Side-chain swaps in an antibody against a group II intron maturase-specific domain

A tryptophan, wedged in sequence between an arginine and a short proline-containing loop, marks this arginine-rich site. The target is a group II intron maturase-specific domain-containing protein from Actinomycetes, possibly just one domain of it, and the binder is an antibody Fv. Every structure and effect here comes from computational prediction, not measurement.

Target sequence: MSFQPAISKEALNKISREVRSWRLHQRIGSTFAQLAKAINPIVDGWMRYYGAFYRTALHPLLERINSYLMRWIRKKYRRLRTFKKALRAYQSAVRAYPAMFRHWRWTPHTWRTG

Starting antibody: VH: EVQLVESGGGLIQPGGSLRLSCAASGLIIRDYYMSWVRQAPGKGLEWVSVIRDKVMIAYADSVKGRFTISRDNSKNTLYLQMNSLRAEDTAVYYCARIDYGLDSWGQGTLVTVSS VL: DIQMTQSPSSLSASVGDRVTITCQASQDIENALNWYQQKPGKAPKLLIYDADYLQTGVPSRFSGSGSGTDFTFTISSLQPEDIATYYCQQMFKPPWTFGQGTRLEIK

The predicted pose of the binder on its target:
């Protein structure tokens, strides 16, 4: 029998609120690299603390970050406002720099692509 | 326990083709970046390719256009299709799972390309 | 492509010695540097990830440090079972290049 204790609901809710509070999609004055630098220490802490036993439970929250990054692309770049164009740009960034955001090592997916 | 088992290596003539397989157990390969790494006899490690999904695929320049990484999620198996093989492709080929680094490796399968 | 240069290429040391291996990247890779051990005839084993984090199950005598371009791997007290070749690898961006390796022998 394989057992992996679930991360508490309170911990997941706290992470979800933290991600929402960042309002990444509104930070159109920053570059992708600057956004990564701002959140990576926090995200890295979550991955190291929870990831040993709760990686699967953490993945949807990490993918929510990616959905905010997609919204950021669509808001910052008028020529990339369609989902298809923004996704292409997002995927190109992931291919070129798969370690730019710490969590991309585990999942580059968004809710719509995952 | 994570296990990766490579197969499909062997002796092949230059210009030939082989398909390597990596059967995974103890992990769901769809959830990870998966990679091939090779090591020529007596030489160091060389990264060959990585896959996360149909879009997130990358190759070393030495194999681009000749090798294709793929996976079958229903069989939990990673593949490396190697075409137009050359003598310098002679190596032990490892598959590996990526977490923070290449944290699980198979035992390797030997590919020998010679006339 | 990011080049990874290890020093030394080989070394001999006695049981109990402190062993240091260095790795230099041709450009800034932040902390995206891993260390692997490979014993003869075996697959590599991850020891250290992200420059200084010890992989689960790896003895505490192994450690790593550094950031940017200069990285150090240390065995605090060499044991007989540490005979191996050690590799650094950057995972900052593809291609994920390895250093050429450092062969460690016991005197």
């Amino acid at each position: 029998m394989s057992f992996q204790p679930a991360i508490s609901k309170e911990a997941l809710n706290k992470i979800s609120r933290e991600v929402r509070s960042w309002r990444l999609h509104q930070r159109i004055g920053s570059t992708f690299a600057q956004l990564a630098k701002a959140i990576n220490p926090i995200v890295d802490g979550w991955m190291r603390y929870y990831g040993a036993f709760y990686r699967t439970a953490l993945h949807p929250l990490l993918e929510r970050i990616n959905s905010y990054l997609m919204r950021w692309i669509r808001k910052k770049y008028r020529r990339l406002r369609t989902f298809k164009k923004a996704l292409r740009a997002y995927q190109s960034a992931v291919r070129a720099y798969p370690a730019m955001f710490r969590h991309w090592r585990w999942t580059p997916h968004t809710w719509r692509t995952g | 326990e994570v296990q990766l088992v490579e197969s499909g290596g062997g002796l092949i003539q230059p210009g030939g083709s082989l398909r390597l397989s990596c059967a995974a157990s103890g992990l769901i390969i769809r959830d990870y970046y998966m990679s091939w790494v090779r090591q020529a006899p007596g030489k160091g490690l060389e990264w060959v390719s990585v896959i996360r999904d149909k879009v997130m695929i990358a190759y070393a320049d030495s194999v681009k256009g000749r090798f294709t990484i793929s996976r079958d999620n229903s069989k939990n198996t990673l593949y490396l299709q190697m075409n137009s093989l050359r003598a310098e492709d002679t190596a032990v080929y490892y598959c590996a799972r990526i977490d923070y680094g290449l944290d699980s490796w198979g035992q390797g399968t030997l590919v020998t390309v010679s006339s | 492509d990011i080049q990874m240069t290890q020093s030394p290429s080989s070394l001999s040391a006695s049981v109990g010695d402190r062993v240091t291996i260095t790795c230099q990247a041709s450009q800034d890779i932040e902390n995206a540097l891993n260390w692997y051990q490979q014993k003869p005839g075996k697959a590599p084993k991850l020891l250290i990830y992200d420059a200084d984090y010890l992989q689960t199950g790896v003895p505490s005598r192994f450690s790593g440090s550094g950031s940017g371009t200069d990285f150090t791997f240390t065995i605090s007290s060499l044991q007989p079972e540490d005979i191996a070749t050690y590799y650094c690898q950057q995972m900052f961006k593809p291609p994920w290049t390895f250093g050429q390796g450092t062969r460690l022998e016991i005197k």

Numbering runs sequentially along each chain. H: and L: mark the antibody's heavy and light chains, while target residues, such as that tryptophan, W106, have no prefix. Each candidate is built on and compared with the parent, the best design so far.

We begin with H:I98->Y in CDR-H3, where the isoleucine has no steady target contact. The swap is predicted to preserve affinity, and the parent stays. The tyrosine packs against R105, but the added contact brings no evident benefit.

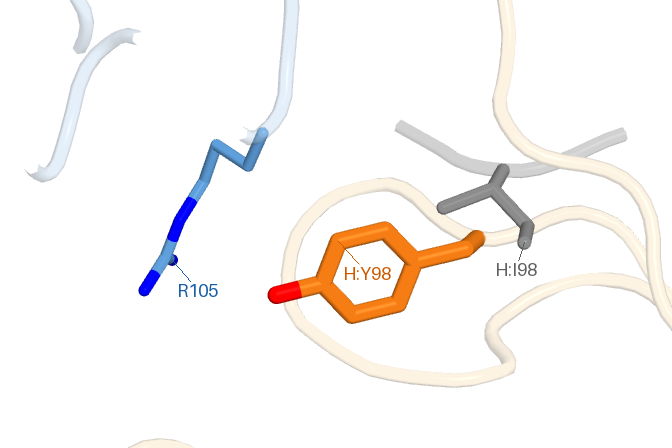
H:I98->Y beside R105, with the old side chain gray, the new one orange and the target blue. Dashes in these pictures mark polar contacts in a single prediction; the description keeps to bonds found in a majority of the models.

Next, H:Y33->F is paired with L:P94->W. H:Y33, in CDR-H1, hydrogen-bonds to the W104 backbone and packs against R105 and P108, while L:P94, in CDR-L3, rests on P98. Relative to the parent, the pair greatly weakens the predicted association and is dropped. No reliable binding arrangement emerges. Either the missing hydroxyl or the bulky tryptophan could be responsible.

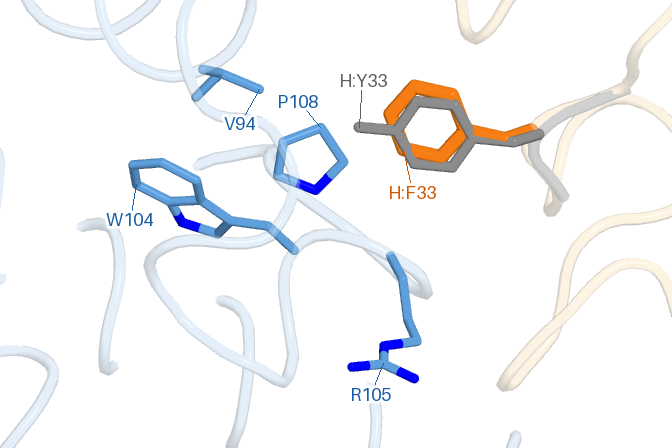
H:Y33->F with V94, W104, R105 and P108.

Another candidate combines H:Y33->F with H:D53->T, replacing a CDR-H2 aspartate that hydrogen-bonds to H109. Under these swaps, the interface is expected to become far weaker, so the parent stands. The model cannot place the antibody confidently. Both pairs containing H:Y33->F fare badly, which makes it a suspect, though neither isolates it.

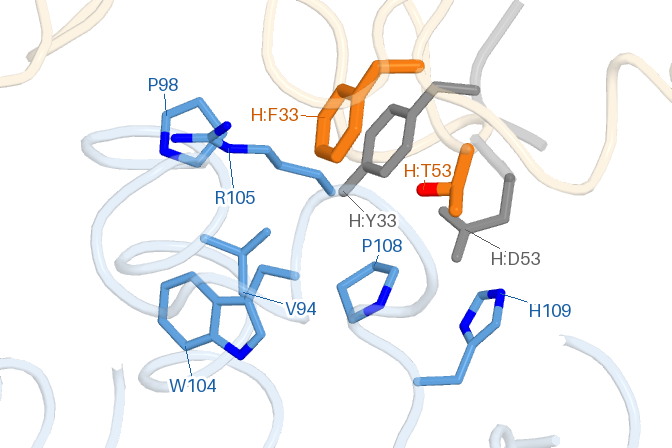
H:Y33->F and H:D53->T near W104, R105, P108 and H109.

H:D99->T comes with L:Y49->W. The CDR-H3 aspartate forms a salt bridge with R55 and a hydrogen bond with W106, and the framework tyrosine hydrogen-bonds to R48. The modelled antibody is left much less able to bind, and we discard both swaps. There is no dependable structure to inspect. Threonine cannot supply a salt bridge, but tryptophan might also crowd R48.

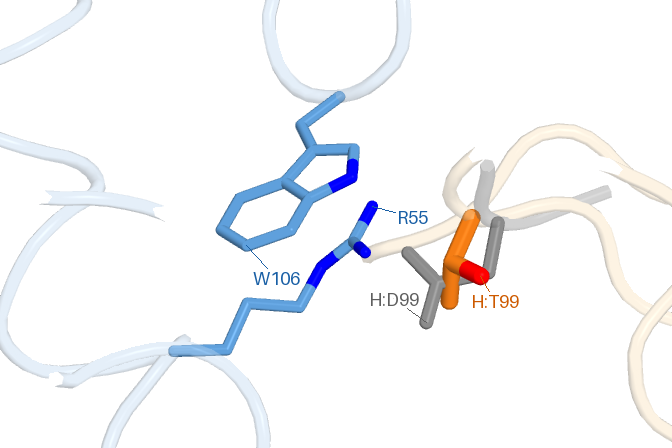
H:D99->T with R55 and W106.

Now take H:D31->N with H:A58->S. The CDR-H1 aspartate only grazes R55, H59 and W106, and the CDR-H2 alanine has no consistent partner. The result is a predicted affinity gain, and this candidate becomes the parent. H:N31 brushes R55 and W106, and H:S58 brushes R95. Such faint contacts neither explain the gain nor tell us which swap matters.

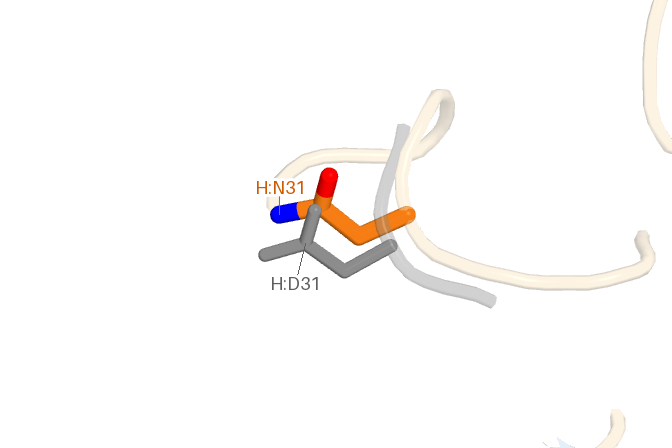
H:D31->N, with no target residue close enough to be drawn.

H:Y33->R replaces a ring that, in this parent, packs against R105 and P108. The prediction classes it as strongly affinity-lowering, and it is set aside. No convincing complex forms. Arginine probably fits poorly because it gives up the flat ring and brings positive charge toward R105.

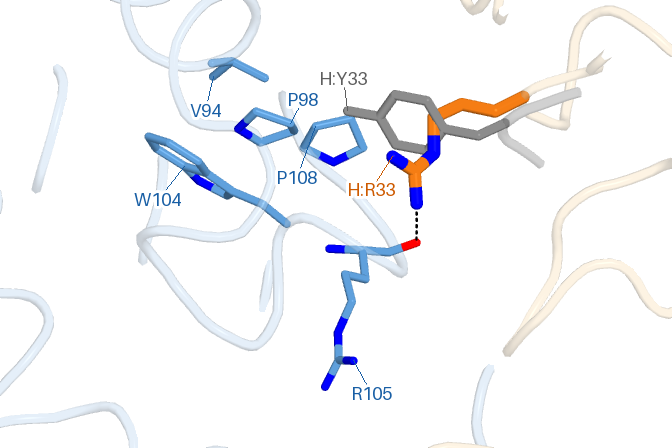
H:Y33->R among V94, P98, W104, R105 and P108.

H:D53->P and L:D50->E are tried together. H:D53 hydrogen-bonds to H109, while L:D50, in CDR-L2, forms salt bridges with R48 and R105 despite lying near the like-charged D44. Against the parent, the computed association is far weaker, and neither swap is kept. The antibody's placement becomes uncertain. Proline removes a hydrogen-bonding side chain and may distort the loop, while the longer glutamate may misplace its charge.

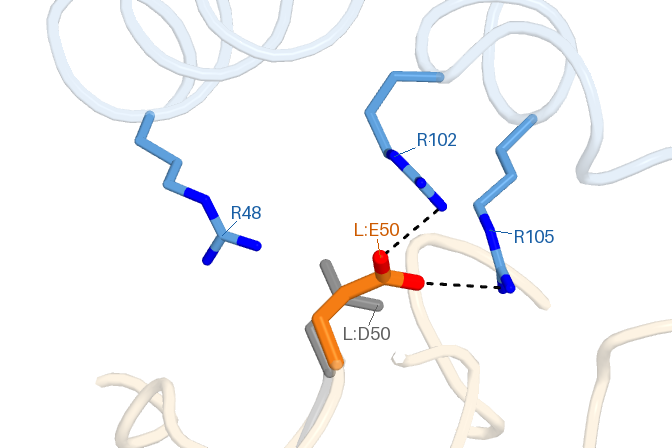
L:D50->E with R48, R102 and R105.

L:D50->F changes that same arginine-pairing aspartate alone. The predicted interface becomes much weaker, and the parent is retained. Again the model finds no trustworthy arrangement. A bulky, uncharged ring cannot form the salt bridges, and that likely outweighs any relief from repulsion by D44.

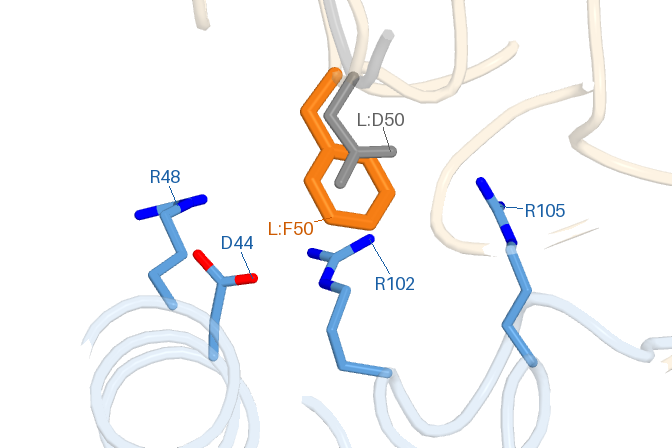
L:D50->F with D44, R48, R102 and R105.

L:P94->I revisits the proline resting on P98. This swap is expected to leave the antibody better able to bind, and it joins the parent. Isoleucine packs against both A96 and P98, and its backbone hydrogen-bonds to the A96 backbone. Elsewhere, H:Y100 gains a backbone hydrogen bond to R105. Proline lacks a backbone NH, so replacing it plausibly frees a donor, while the branched side chain suits this small nonpolar patch.

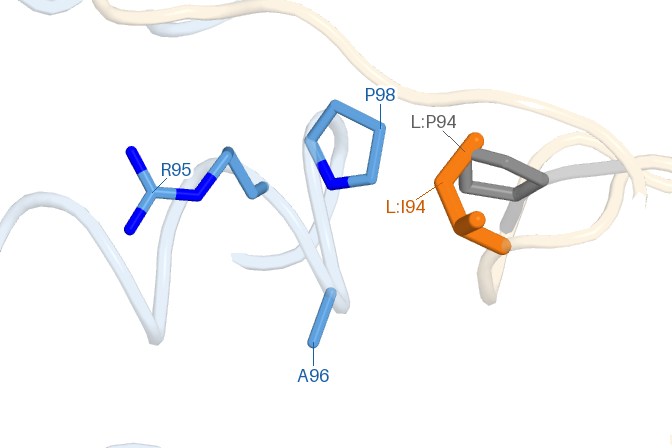
L:P94->I with R95, A96 and P98.

L:Y53->W accompanies L:M91->L. The CDR-L2 tyrosine packs against and hydrogen-bonds to R48, while the CDR-L3 methionine just reaches A99. Predicted affinity comes out about level, so the parent stays. Tryptophan keeps the packing without the hydrogen bond, and leucine lightly touches A99 and R105. A ring against R48 may be enough here, unless the swaps offset each other.

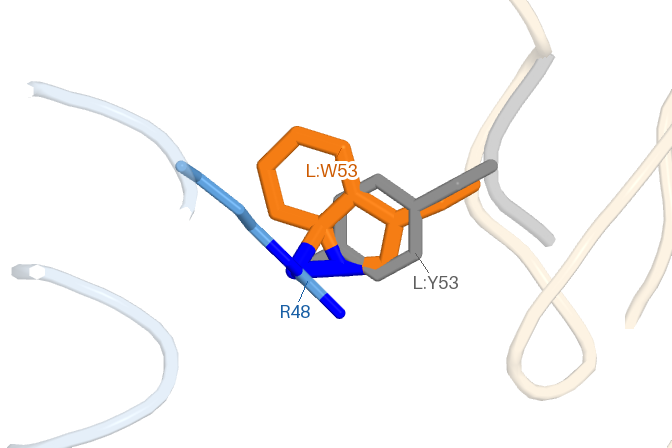
L:Y53->W beside R48.

H:R52->M replaces a CDR-H2 arginine that hydrogen-bonds to the W106 backbone and packs against P108. It is predicted to lower affinity sharply and is not adopted. Methionine lies against P98 instead. H:D53 loses H109, H:V55 loses Q91, and H:M56 trades P108 for R95, although H:Y33 regains its bond to W104. The arginine's backbone bond, which methionine's side chain cannot make, probably holds this loop in position.

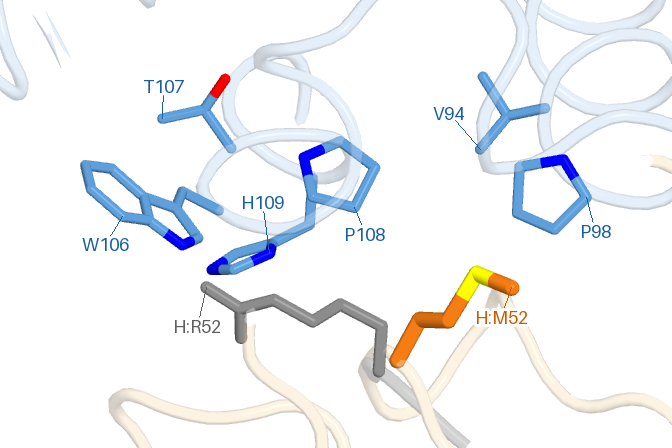
H:R52->M with P98, W106, T107, P108 and H109.

H:Y33->I again changes the ring lying against R105 and P108. Compared with the parent, modelled association falls steeply, and the tyrosine stays. Isoleucine keeps R105 but not P108. H:M56 shifts from Q91 and P108 to P98, and H:Y100 loses its packing on W106. A shorter, branched side chain seems unable to span this surface and support its neighbours.

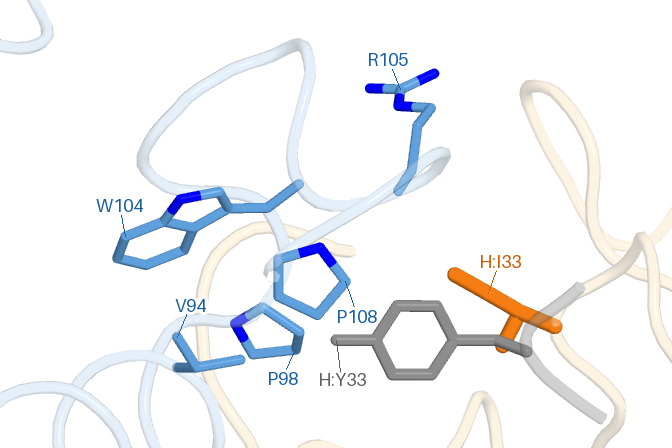
H:Y33->I with P98, W104, R105 and P108.

H:R52->I is combined with L:Y49->F. The arginine engages the W106 backbone and P108, while the tyrosine now only skims R48. The interface is predicted to become far weaker, and the pair is rejected. Phenylalanine still skims R48, and isoleucine keeps P108 but loses the W106 bond. H:V55 leaves Q91, and new contacts from H:Y33 to W104 and H:M56 to R95 do not compensate. Given the methionine result, H:R52->I is the likelier cause.

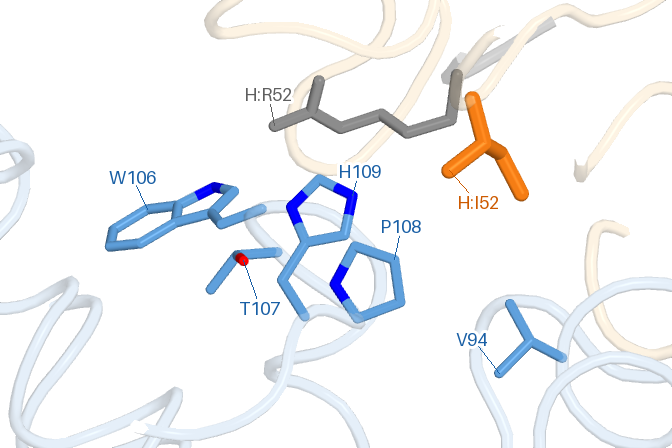
H:R52->I with V94, W106, T107, P108 and H109.

H:D99->E comes with L:F92->L. The aspartate pairs with R55 and hydrogen-bonds to W106, and the CDR-L3 phenylalanine packs against Y97. This candidate is expected to bind better and becomes the parent. Glutamate keeps the R55 salt bridge, with a backbone hydrogen bond now linking it to W106. Leucine only brushes A96 through M100 and R102, and L:D50 loses its bridge to R48. A longer acid or a smaller CDR-L3 residue may ease the fit, but the contacts do not settle it.

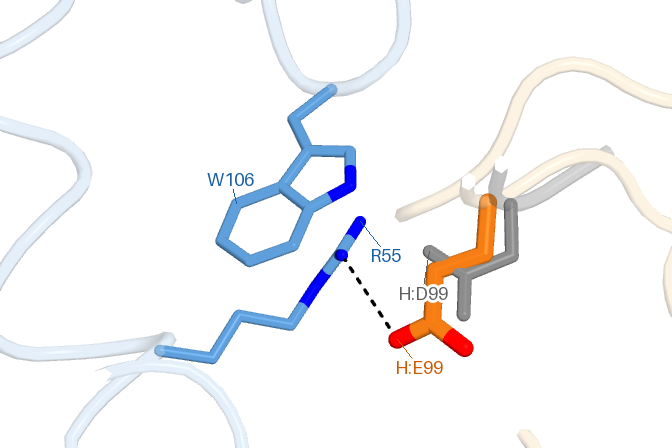
H:D99->E with R55 and W106.

H:Y33->L and H:R52->G change both the tyrosine on R105 and P108 and the arginine on W106 and P108. The outcome is a large predicted loss of affinity, and the parent stands. Leucine only grazes W104 and R105, and glycine makes no steady contact. H:M56 also loses Q91, and L:Y53 its hydrogen bond to R48. Both swaps give up P108, so both probably contribute.

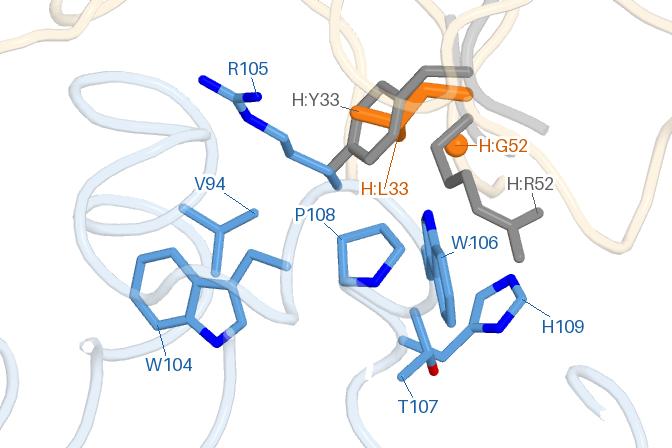
H:Y33->L and H:R52->G with W104, R105, W106 and P108.

The best design overall carries H:D31->N, H:A58->S, H:D99->E, L:F92->L and L:P94->I. It is predicted to bind far better than the starting antibody, with a confidently modelled interface.

Final antibody: VH: EVQLVESGGGLIQPGGSLRLSCAASGLIIRNYYMSWVRQAPGKGLEWVSVIRDKVMISYADSVKGRFTISRDNSKNTLYLQMNSLRAEDTAVYYCARIEYGLDSWGQGTLVTVSS VL: DIQMTQSPSSLSASVGDRVTITCQASQDIENALNWYQQKPGKAPKLLIYDADYLQTGVPSRFSGSGSGTDFTFTISSLQPEDIATYYCQQMLKIPWTFGQGTRLEIK

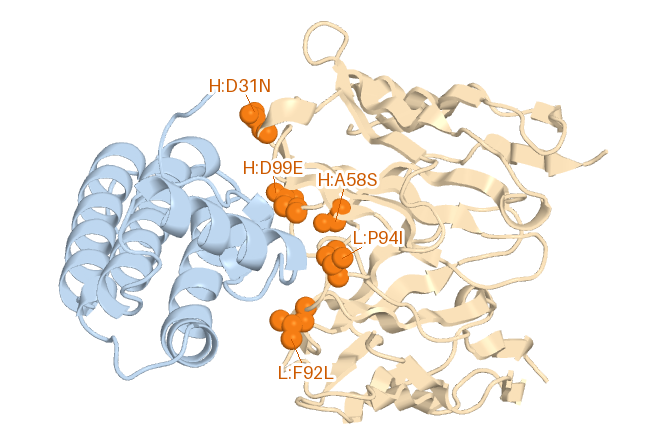
The final complex, with the target pale blue, the antibody pale orange and side chains that differ from the start as orange spheres.

For this target, the predictions favor a firm hold on the stretch from R105 to H109. That means tyrosine at H:33 against R105 and P108, and arginine at H:52 bonding to the W106 backbone. They favor acids facing the target's arginines: aspartate at L:50 for R105, and an acid at H:99 for R55, glutamate in the best design. Isoleucine at L:94 suits A96 and P98, offering both nonpolar packing and a backbone donor.

Around these, the model places H:D53 at H109, H:Y100 against M47, R48 and W106, and an aromatic ring at L:53 against R48, though none is tested alone. The predictions argue against aliphatic or positive residues at H:33, nonpolar replacements at H:52 and a bulky neutral ring at L:50. Extra contact alone, as with tyrosine at H:98, need not improve predicted binding.